# Mutations at the interface of a nanobody and a MaoC family dehydratase

The starting design was a 117-residue nanobody (VHH), modelled against the strands and an adjoining loop of a MaoC family dehydratase from a Chloroflexota bacterium.

Target sequence: MVIKTENLIGRSAEVTTKITSEVISRFAELCGDENPIHLSDEAAALQGFKGRIAHGVLQASFLSAIVGMELPGPGSVLQQMELKWLKPCYVGDEIRISLEITEAHESVQTVICKALITNQRGEVISRGRLQVGVGGLHG

Starting design: QVQLQESGGGLVQAGGSLRLSCKASGIILSSYRTTWYRQAPGKERELVALITTGGSTETVDSVKGRFTISRDNVQNTVYLEMNNLKPEDTAVYYCNALRVVTEEDYWGQGTQVTVSS

Co-folded model of the target and the binder:
Amino acid sequence: MVIKTENLIGRSAEVTTKITSEVISRFAELCGDENPIHLSDEAAALQGFKGRIAHGVLQASFLSAIVGMELPGPGSVLQQMELKWLKPCYVGDEIRISLEITEAHESVQTVICKALITNQRGEVISRGRLQVGVGGLHG
Amino acid sequence: QVQLQESGGGLVQAGGSLRLSCKASGIILSSYRTTWYRQAPGKERELVALITTGGSTETVDSVKGRFTISRDNVQNTVYLEMNNLKPEDTAVYYCNALRVVTEEDYWGQGTQVTVSS
Repeated sequence: MVIKTENLIGRSAEVTTKITSEVISRFAELCGDENPIHLSDEAAALQGFKGRIAHGVLQASFLSAIVGMELPGPGSVLQQMELKWLKPCYVGDEIRISLEITEAHESVQTVICKALITNQRGEVISRGRLQVGVGGLHG
Repeated sequence: QVQLQESGGGLVQAGGSLRLSCKASGIILSSYRTTWYRQAPGKERELVALITTGGSTETVDSVKGRFTISRDNVQNTVYLEMNNLKPEDTAVYYCNALRVVTEEDYWGQGTQVTVSS
């Protein structure tokens, strides 16, 4: 069954989450990226950061969750993601992840989404473009 | 050219009220998420309130019930109505307009609010 995709354009979703040291430590253990800049304020400071920074790919994991659970939601398939990291995400930051569908392609049952991630200071820390398959969406 | 101009700041006694305005030129604010931020001396800038393109609003807990954000599409202006002001509300207040799909991010120059005890 072909999903009518034009009704998806302009739909948006947004999630706010706090980046804690526990979140970073669990993600490091899960994925194996235990680079000291994520786990030690002293190590991060030697590299010029104000303190420990979250993995850039942790932000990508939150985008994946929004795609799979919210917009387009269950049954969707994340096919491509381009994510650019513009500023570090520190322990204690609260990030707001915003996603909006900007293009829909009915013949191939896909949508294109734009993403921005901002912190509690109003800084844009990341931007993204996602391609998502929507042929598996069922109401 | 895009410009956000804040106004309405000033000196006010504790318990008083102010209404901040953010008037835009070069963009239509109803197409942007508009956010008021504030920055007190020696502190990091922090979110105060926002209004989405759809008109939904959010305020932080520290000002909930005292501050109200609204948008007037005819005047292309976003307001922050601040009631029962406290000395800790003293800060420079900034207007920000953000649009995800175009990655546009505009800031005003800020307006000073000073609340005396």

Numbering is sequential along each chain, not by an antibody scheme. The binder's framework residues Tyr37, Glu44, Arg45, Leu47 and Trp107 met the target's Gln120–Gly122 loop. Arg33 (CDR1) and Glu58 (CDR2) formed salt bridges with target Glu14 and Arg96, respectively, while CDR3 lay across target Glu100, Thr102, Lys114–Leu116 and Arg127.

All structures and binding effects described here, however plausible, were computed rather than measured. Each mutant was compared with the reference, the best design up to that point.

## 1. Arg33→Ser + Leu50→Ile

The predicted effect of Arg33→Ser + Leu50→Ile was strongly negative. Binder Arg33 had paired with target Glu14 and hydrogen-bonded to target Ser98, whereas Leu50 in CDR2 only grazed target Arg96. The mutant could not be placed reliably. Serine is short and uncharged, so loss of the salt bridge was a plausible cause, though neither mutation was isolated.

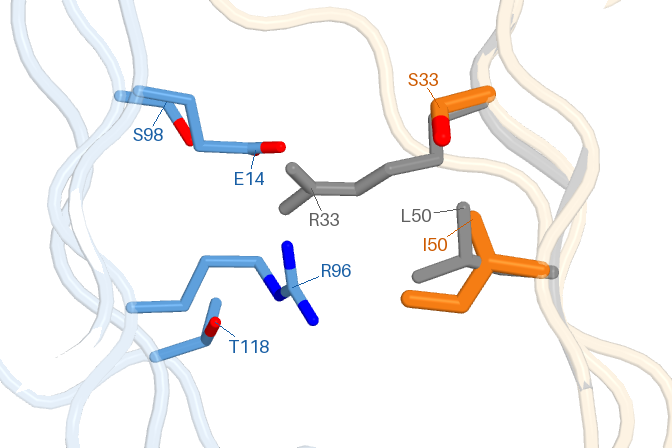
Arg33→Ser + Leu50→Ile laid onto the reference pose near target Glu14, Arg96 and Ser98, with old side chains gray, new ones orange and target residues blue. In every panel, a dashed line is a polar contact in that particular model; the text goes by what most predictions agree on, which may be fewer bonds.

## 2. Leu98→Met + Glu103→Trp

Leu98→Met + Glu103→Trp, both in CDR3, was predicted to weaken binding. Binder Leu98 had rested on target Leu116, and Glu103 had formed salt bridges with target Lys114 and Arg127. No dependable pose emerged. Tryptophan cannot balance those positive charges, although the methionine may also have contributed.

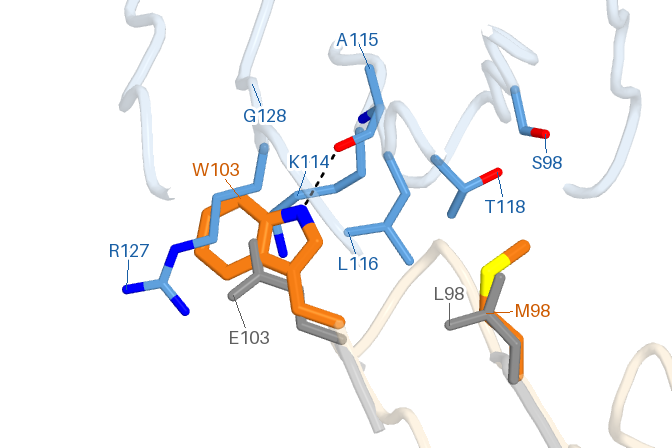
Leu98→Met + Glu103→Trp near target Lys114, Leu116 and Arg127.

## 3. Leu98→Trp + Val100→Ile

The Leu98→Trp + Val100→Ile mutant was far inferior by the score. Both original binder residues had touched target Leu116, with Val100 also reaching target Lys114 and Ala115. Added bulk may have crowded this patch, but the mutant's placement was too uncertain to tell.

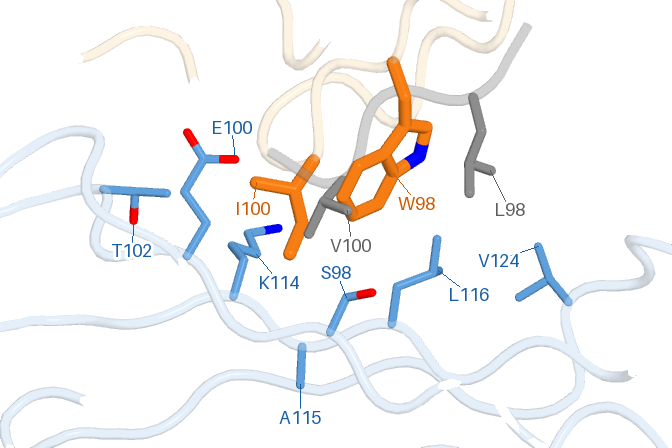
Leu98→Trp + Val100→Ile near target Lys114, Ala115 and Leu116.

## 4. Arg33→Asp + Val101→Lys

Arg33→Asp + Val101→Lys was predicted to weaken binding greatly, and gave no reliable pose. Aspartate reversed the charge that had complemented target Glu14. Lysine replaced a compact CDR3 valine that had packed against target Glu100 and Thr102 and made a backbone hydrogen bond to target Lys114. Either change could have been responsible.

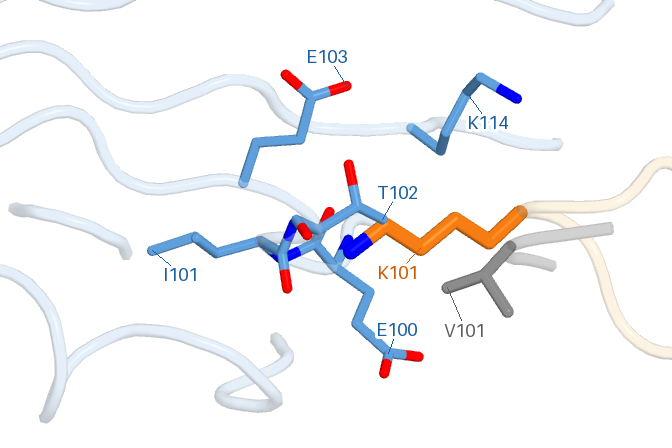
Val101→Lys laid onto the reference pose near target Glu100, Thr102 and Lys114.

## 5. Val101→Tyr

For Val101→Tyr alone, the predicted effect was negative. The valine's fit against target Glu100 and Thr102 gave way to an uncertain pose, suggesting that this site suited a small branched side chain better than an aromatic ring.

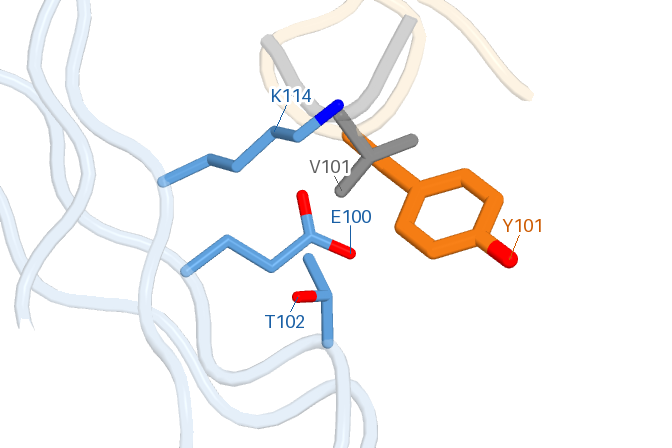
Val101→Tyr near target Glu100, Thr102 and Lys114.

## 6. Glu58→Trp + Val101→His

With Glu58→Trp + Val101→His, the design was markedly inferior by the score. Tryptophan removed the binder's charge partner for target Arg96, and histidine put another ring where valine had met target Thr102. No trustworthy pose was found, and the two effects could not be separated.

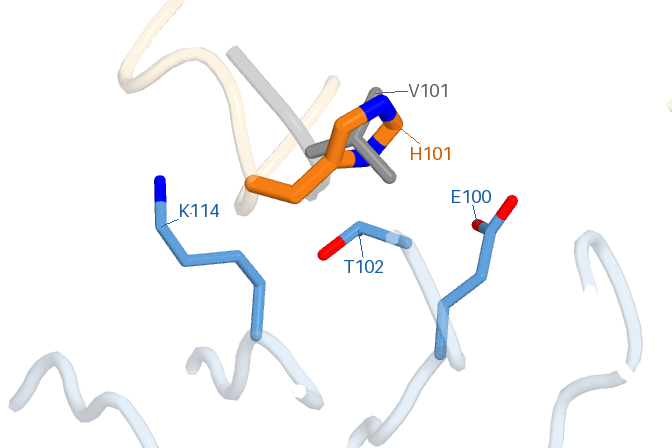
Val101→His laid onto the reference pose near target Glu100, Thr102 and Lys114.

## 7. Leu98→Val + Val101→Trp

Leu98→Val + Val101→Trp had a large negative predicted effect. It shortened the binder side chain on target Leu116 and enlarged the one on target Glu100 and Thr102. The pose was again unresolved. Every larger replacement of Val101 had now scored worse, consistent with limited room, although only tyrosine was tested alone.

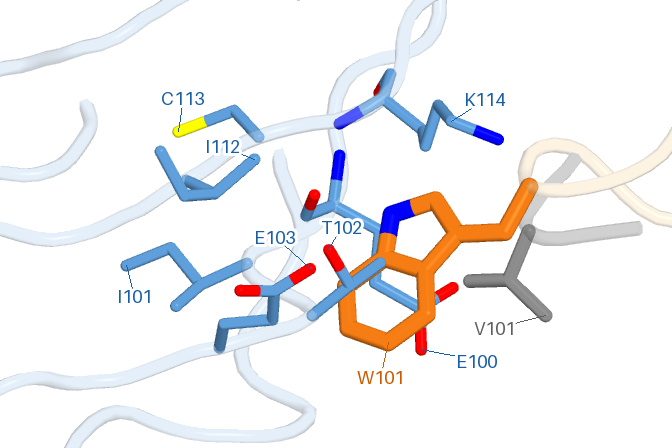
Val101→Trp laid onto the reference pose near target Glu100, Thr102 and Lys114.

## 8. Thr53→Lys

Thr53→Lys was predicted to strengthen binding substantially. The CDR2 threonine had made no consistent target contact, whereas lysine formed a salt bridge with target Glu100. Its length and positive charge probably added an anchor at a previously unused position. This mutant became the reference.

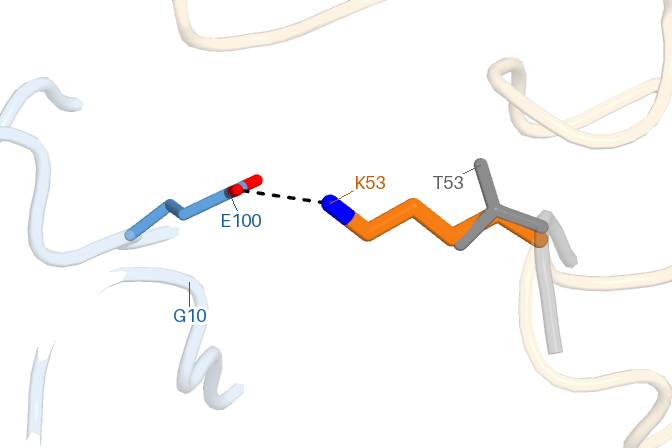
Thr53→Lys near target Gly10 and Glu100.

## 9. Lys53→Glu

The Lys53→Glu mutant was far inferior by the score. The salt bridge to target Glu100 was replaced by two neighbouring negative charges, and binder Glu103 lost its packing against target Leu116. The reversal supported charge complementarity as the reason for lysine's benefit, and Lys53 was retained.

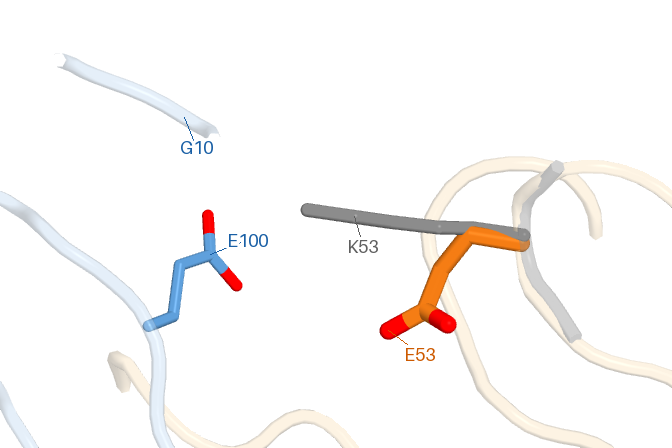
Lys53→Glu near target Gly10 and Glu100.

## 10. Arg33→Ile

The predicted effect of Arg33→Ile was strongly negative, with no reliable pose. Isoleucine could supply neither the salt bridge to target Glu14 nor the side-chain hydrogen bond to target Ser98. This single mutation suggested that those interactions outweighed any repulsion between the binder's arginine and nearby target Arg96.

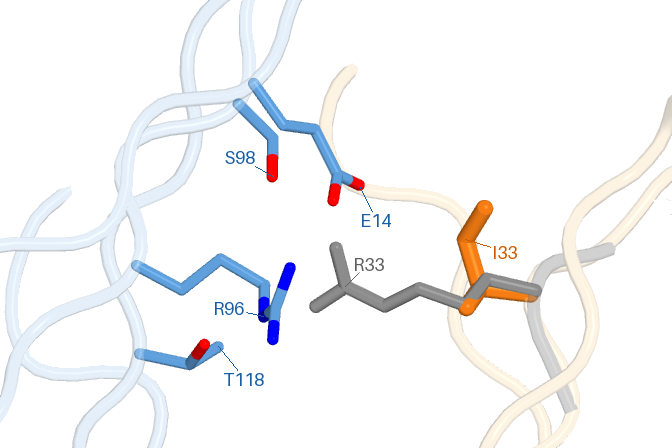
Arg33→Ile laid onto the reference pose near target Glu14, Arg96 and Ser98.

## 11. Glu58→Asp + Asp105→Gln

Glu58→Asp + Asp105→Gln was superior by the score. The shorter binder Asp58 kept the salt bridge to target Arg96 but no longer lay close to target Glu14, which may have eased repulsion. In CDR3, Asp105 had brushed target Val124, and glutamine lightly touched both it and target Gly122. Binder Val100 also shifted its packing from target Lys114–Leu116 to target Ser98. Neither mutation could be credited alone, and both entered the reference.

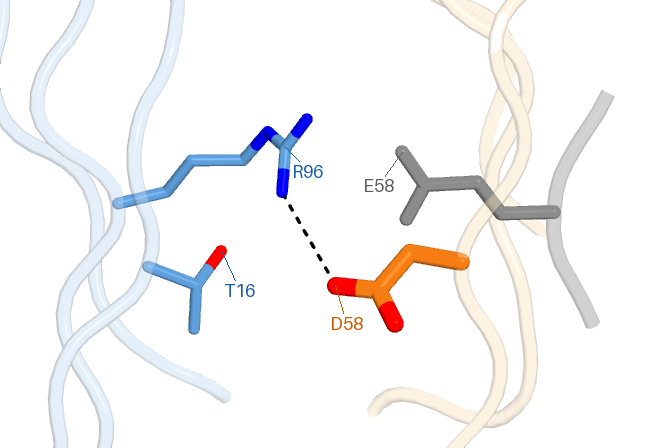
Glu58→Asp near target Thr16 and Arg96.

## 12. Ile28→Thr + Arg99→Lys

Ile28→Thr + Arg99→Lys had a positive predicted effect. Neither binder position, in CDR1 and CDR3 respectively, touched the target consistently before or after, so the contacts did not explain the gain. Both mutations were carried forward.

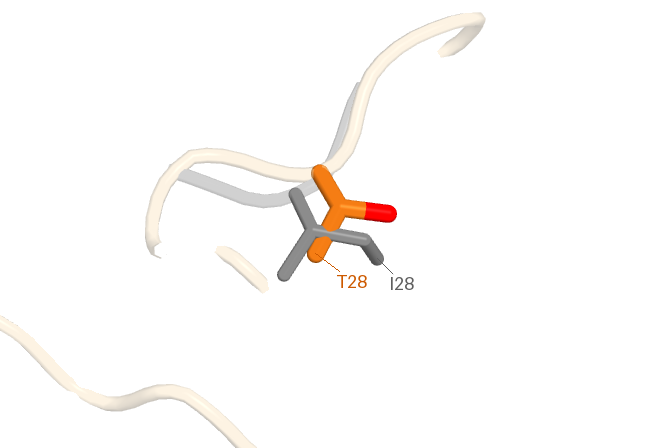
Ile28→Thr, with no target residue close enough to be drawn.

## 13. Leu50→Ile + Glu103→Met

Leu50→Ile + Glu103→Met was predicted to weaken binding sharply, and the mutant could not be positioned with confidence. In the reference, binder Leu50 packed against target Arg96, while Glu103 lay on target Leu116 and bridged target Lys114 and Arg127. As with tryptophan, loss of the charge at 103 was a likely factor, but the isoleucine's share was unknown.

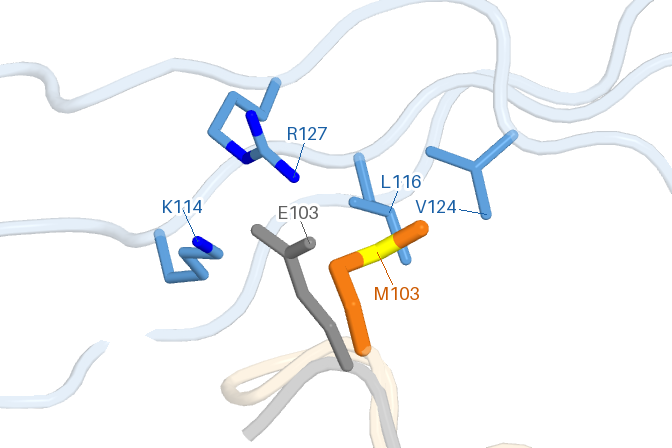
Glu103→Met laid onto the reference pose near target Lys114, Leu116 and Arg127.

## 14. Lys53→Tyr

Lys53→Tyr was inferior by the score. Besides pairing with target Glu100, the lysine had hydrogen-bonded to the backbone of target Gly10. Tyrosine made hydrogen bonds to target Ser12 and Glu100, and binder Val100 regained contact with target Leu116. These neutral contacts apparently did not make up for the salt bridge.

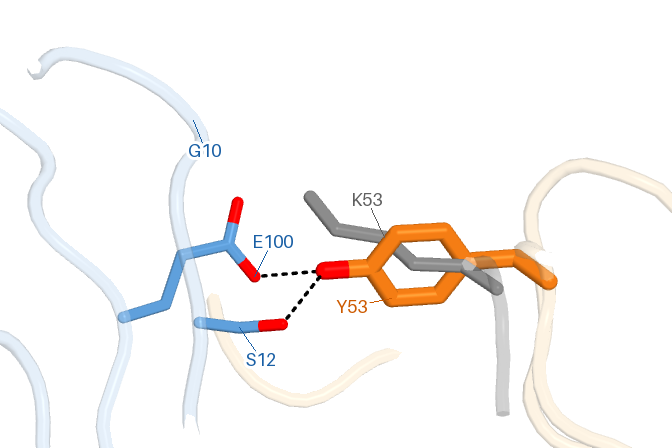
Lys53→Tyr near target Gly10, Ser12 and Glu100.

## 15. Leu98→Met

Leu98→Met on its own had a strongly negative predicted effect. Methionine kept the leucine's contact with target Leu116 and added one with target Thr118, so the contacts did not account for the loss. Leucine's branched shape may simply have fitted better.

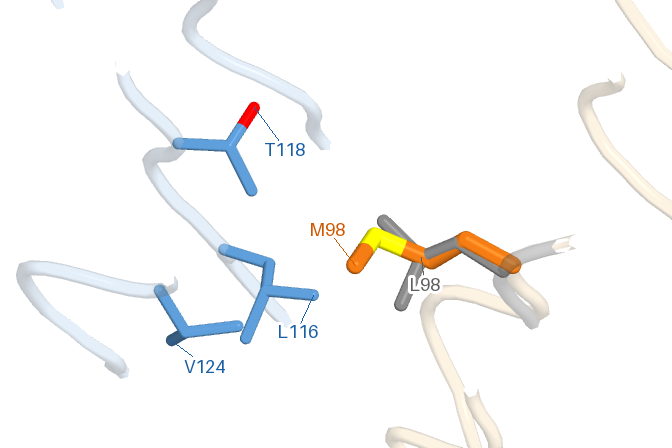
Leu98→Met near target Leu116, Thr118 and Val124.

## Final design

The best design was mutant 12, carrying Ile28→Thr + Thr53→Lys + Glu58→Asp + Arg99→Lys + Asp105→Gln. It was far superior to the start by the score, and its interface was predicted with confidence.

Final sequence: QVQLQESGGGLVQAGGSLRLSCKASGITLSSYRTTWYRQAPGKERELVALITKGGSTDTVDSVKGRFTISRDNVQNTVYLEMNNLKPEDTAVYYCNALKVVTEEQYWGQGTQVTVSS

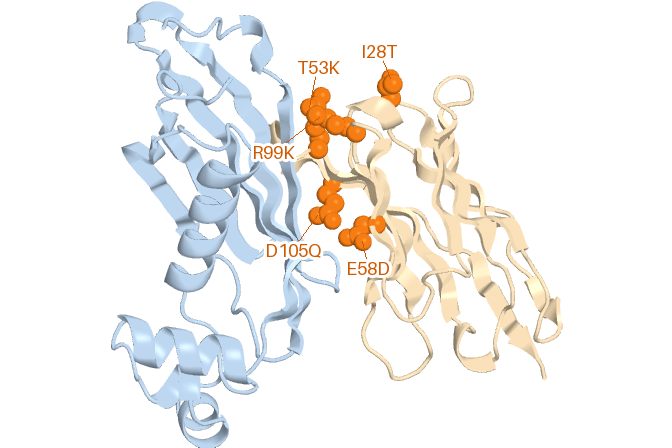
The final complex, with the target pale blue, the binder pale orange and side chains that differ from the start as orange spheres.

## What the predictions favor

The predictions favored matching the charges on the target's strands. The clearest cases were arginine at binder position 33, facing target Glu14, and lysine at 53, facing target Glu100. Acidic residues were retained at 58, opposite target Arg96, and at 103, opposite target Lys114 and Arg127, although these positions were only mutated alongside others.

In CDR3, the models preferred leucine at 98 against target Leu116 and a compact valine at 101 against target Glu100 and Thr102. The framework's contacts with the target's Gln120–Gly122 loop persisted but were never tested by mutation.

The predictions argued against removing or reversing the paired charges, enlarging binder Val101, and replacing binder Leu98, even with a similar hydrophobic residue that touched more of the target.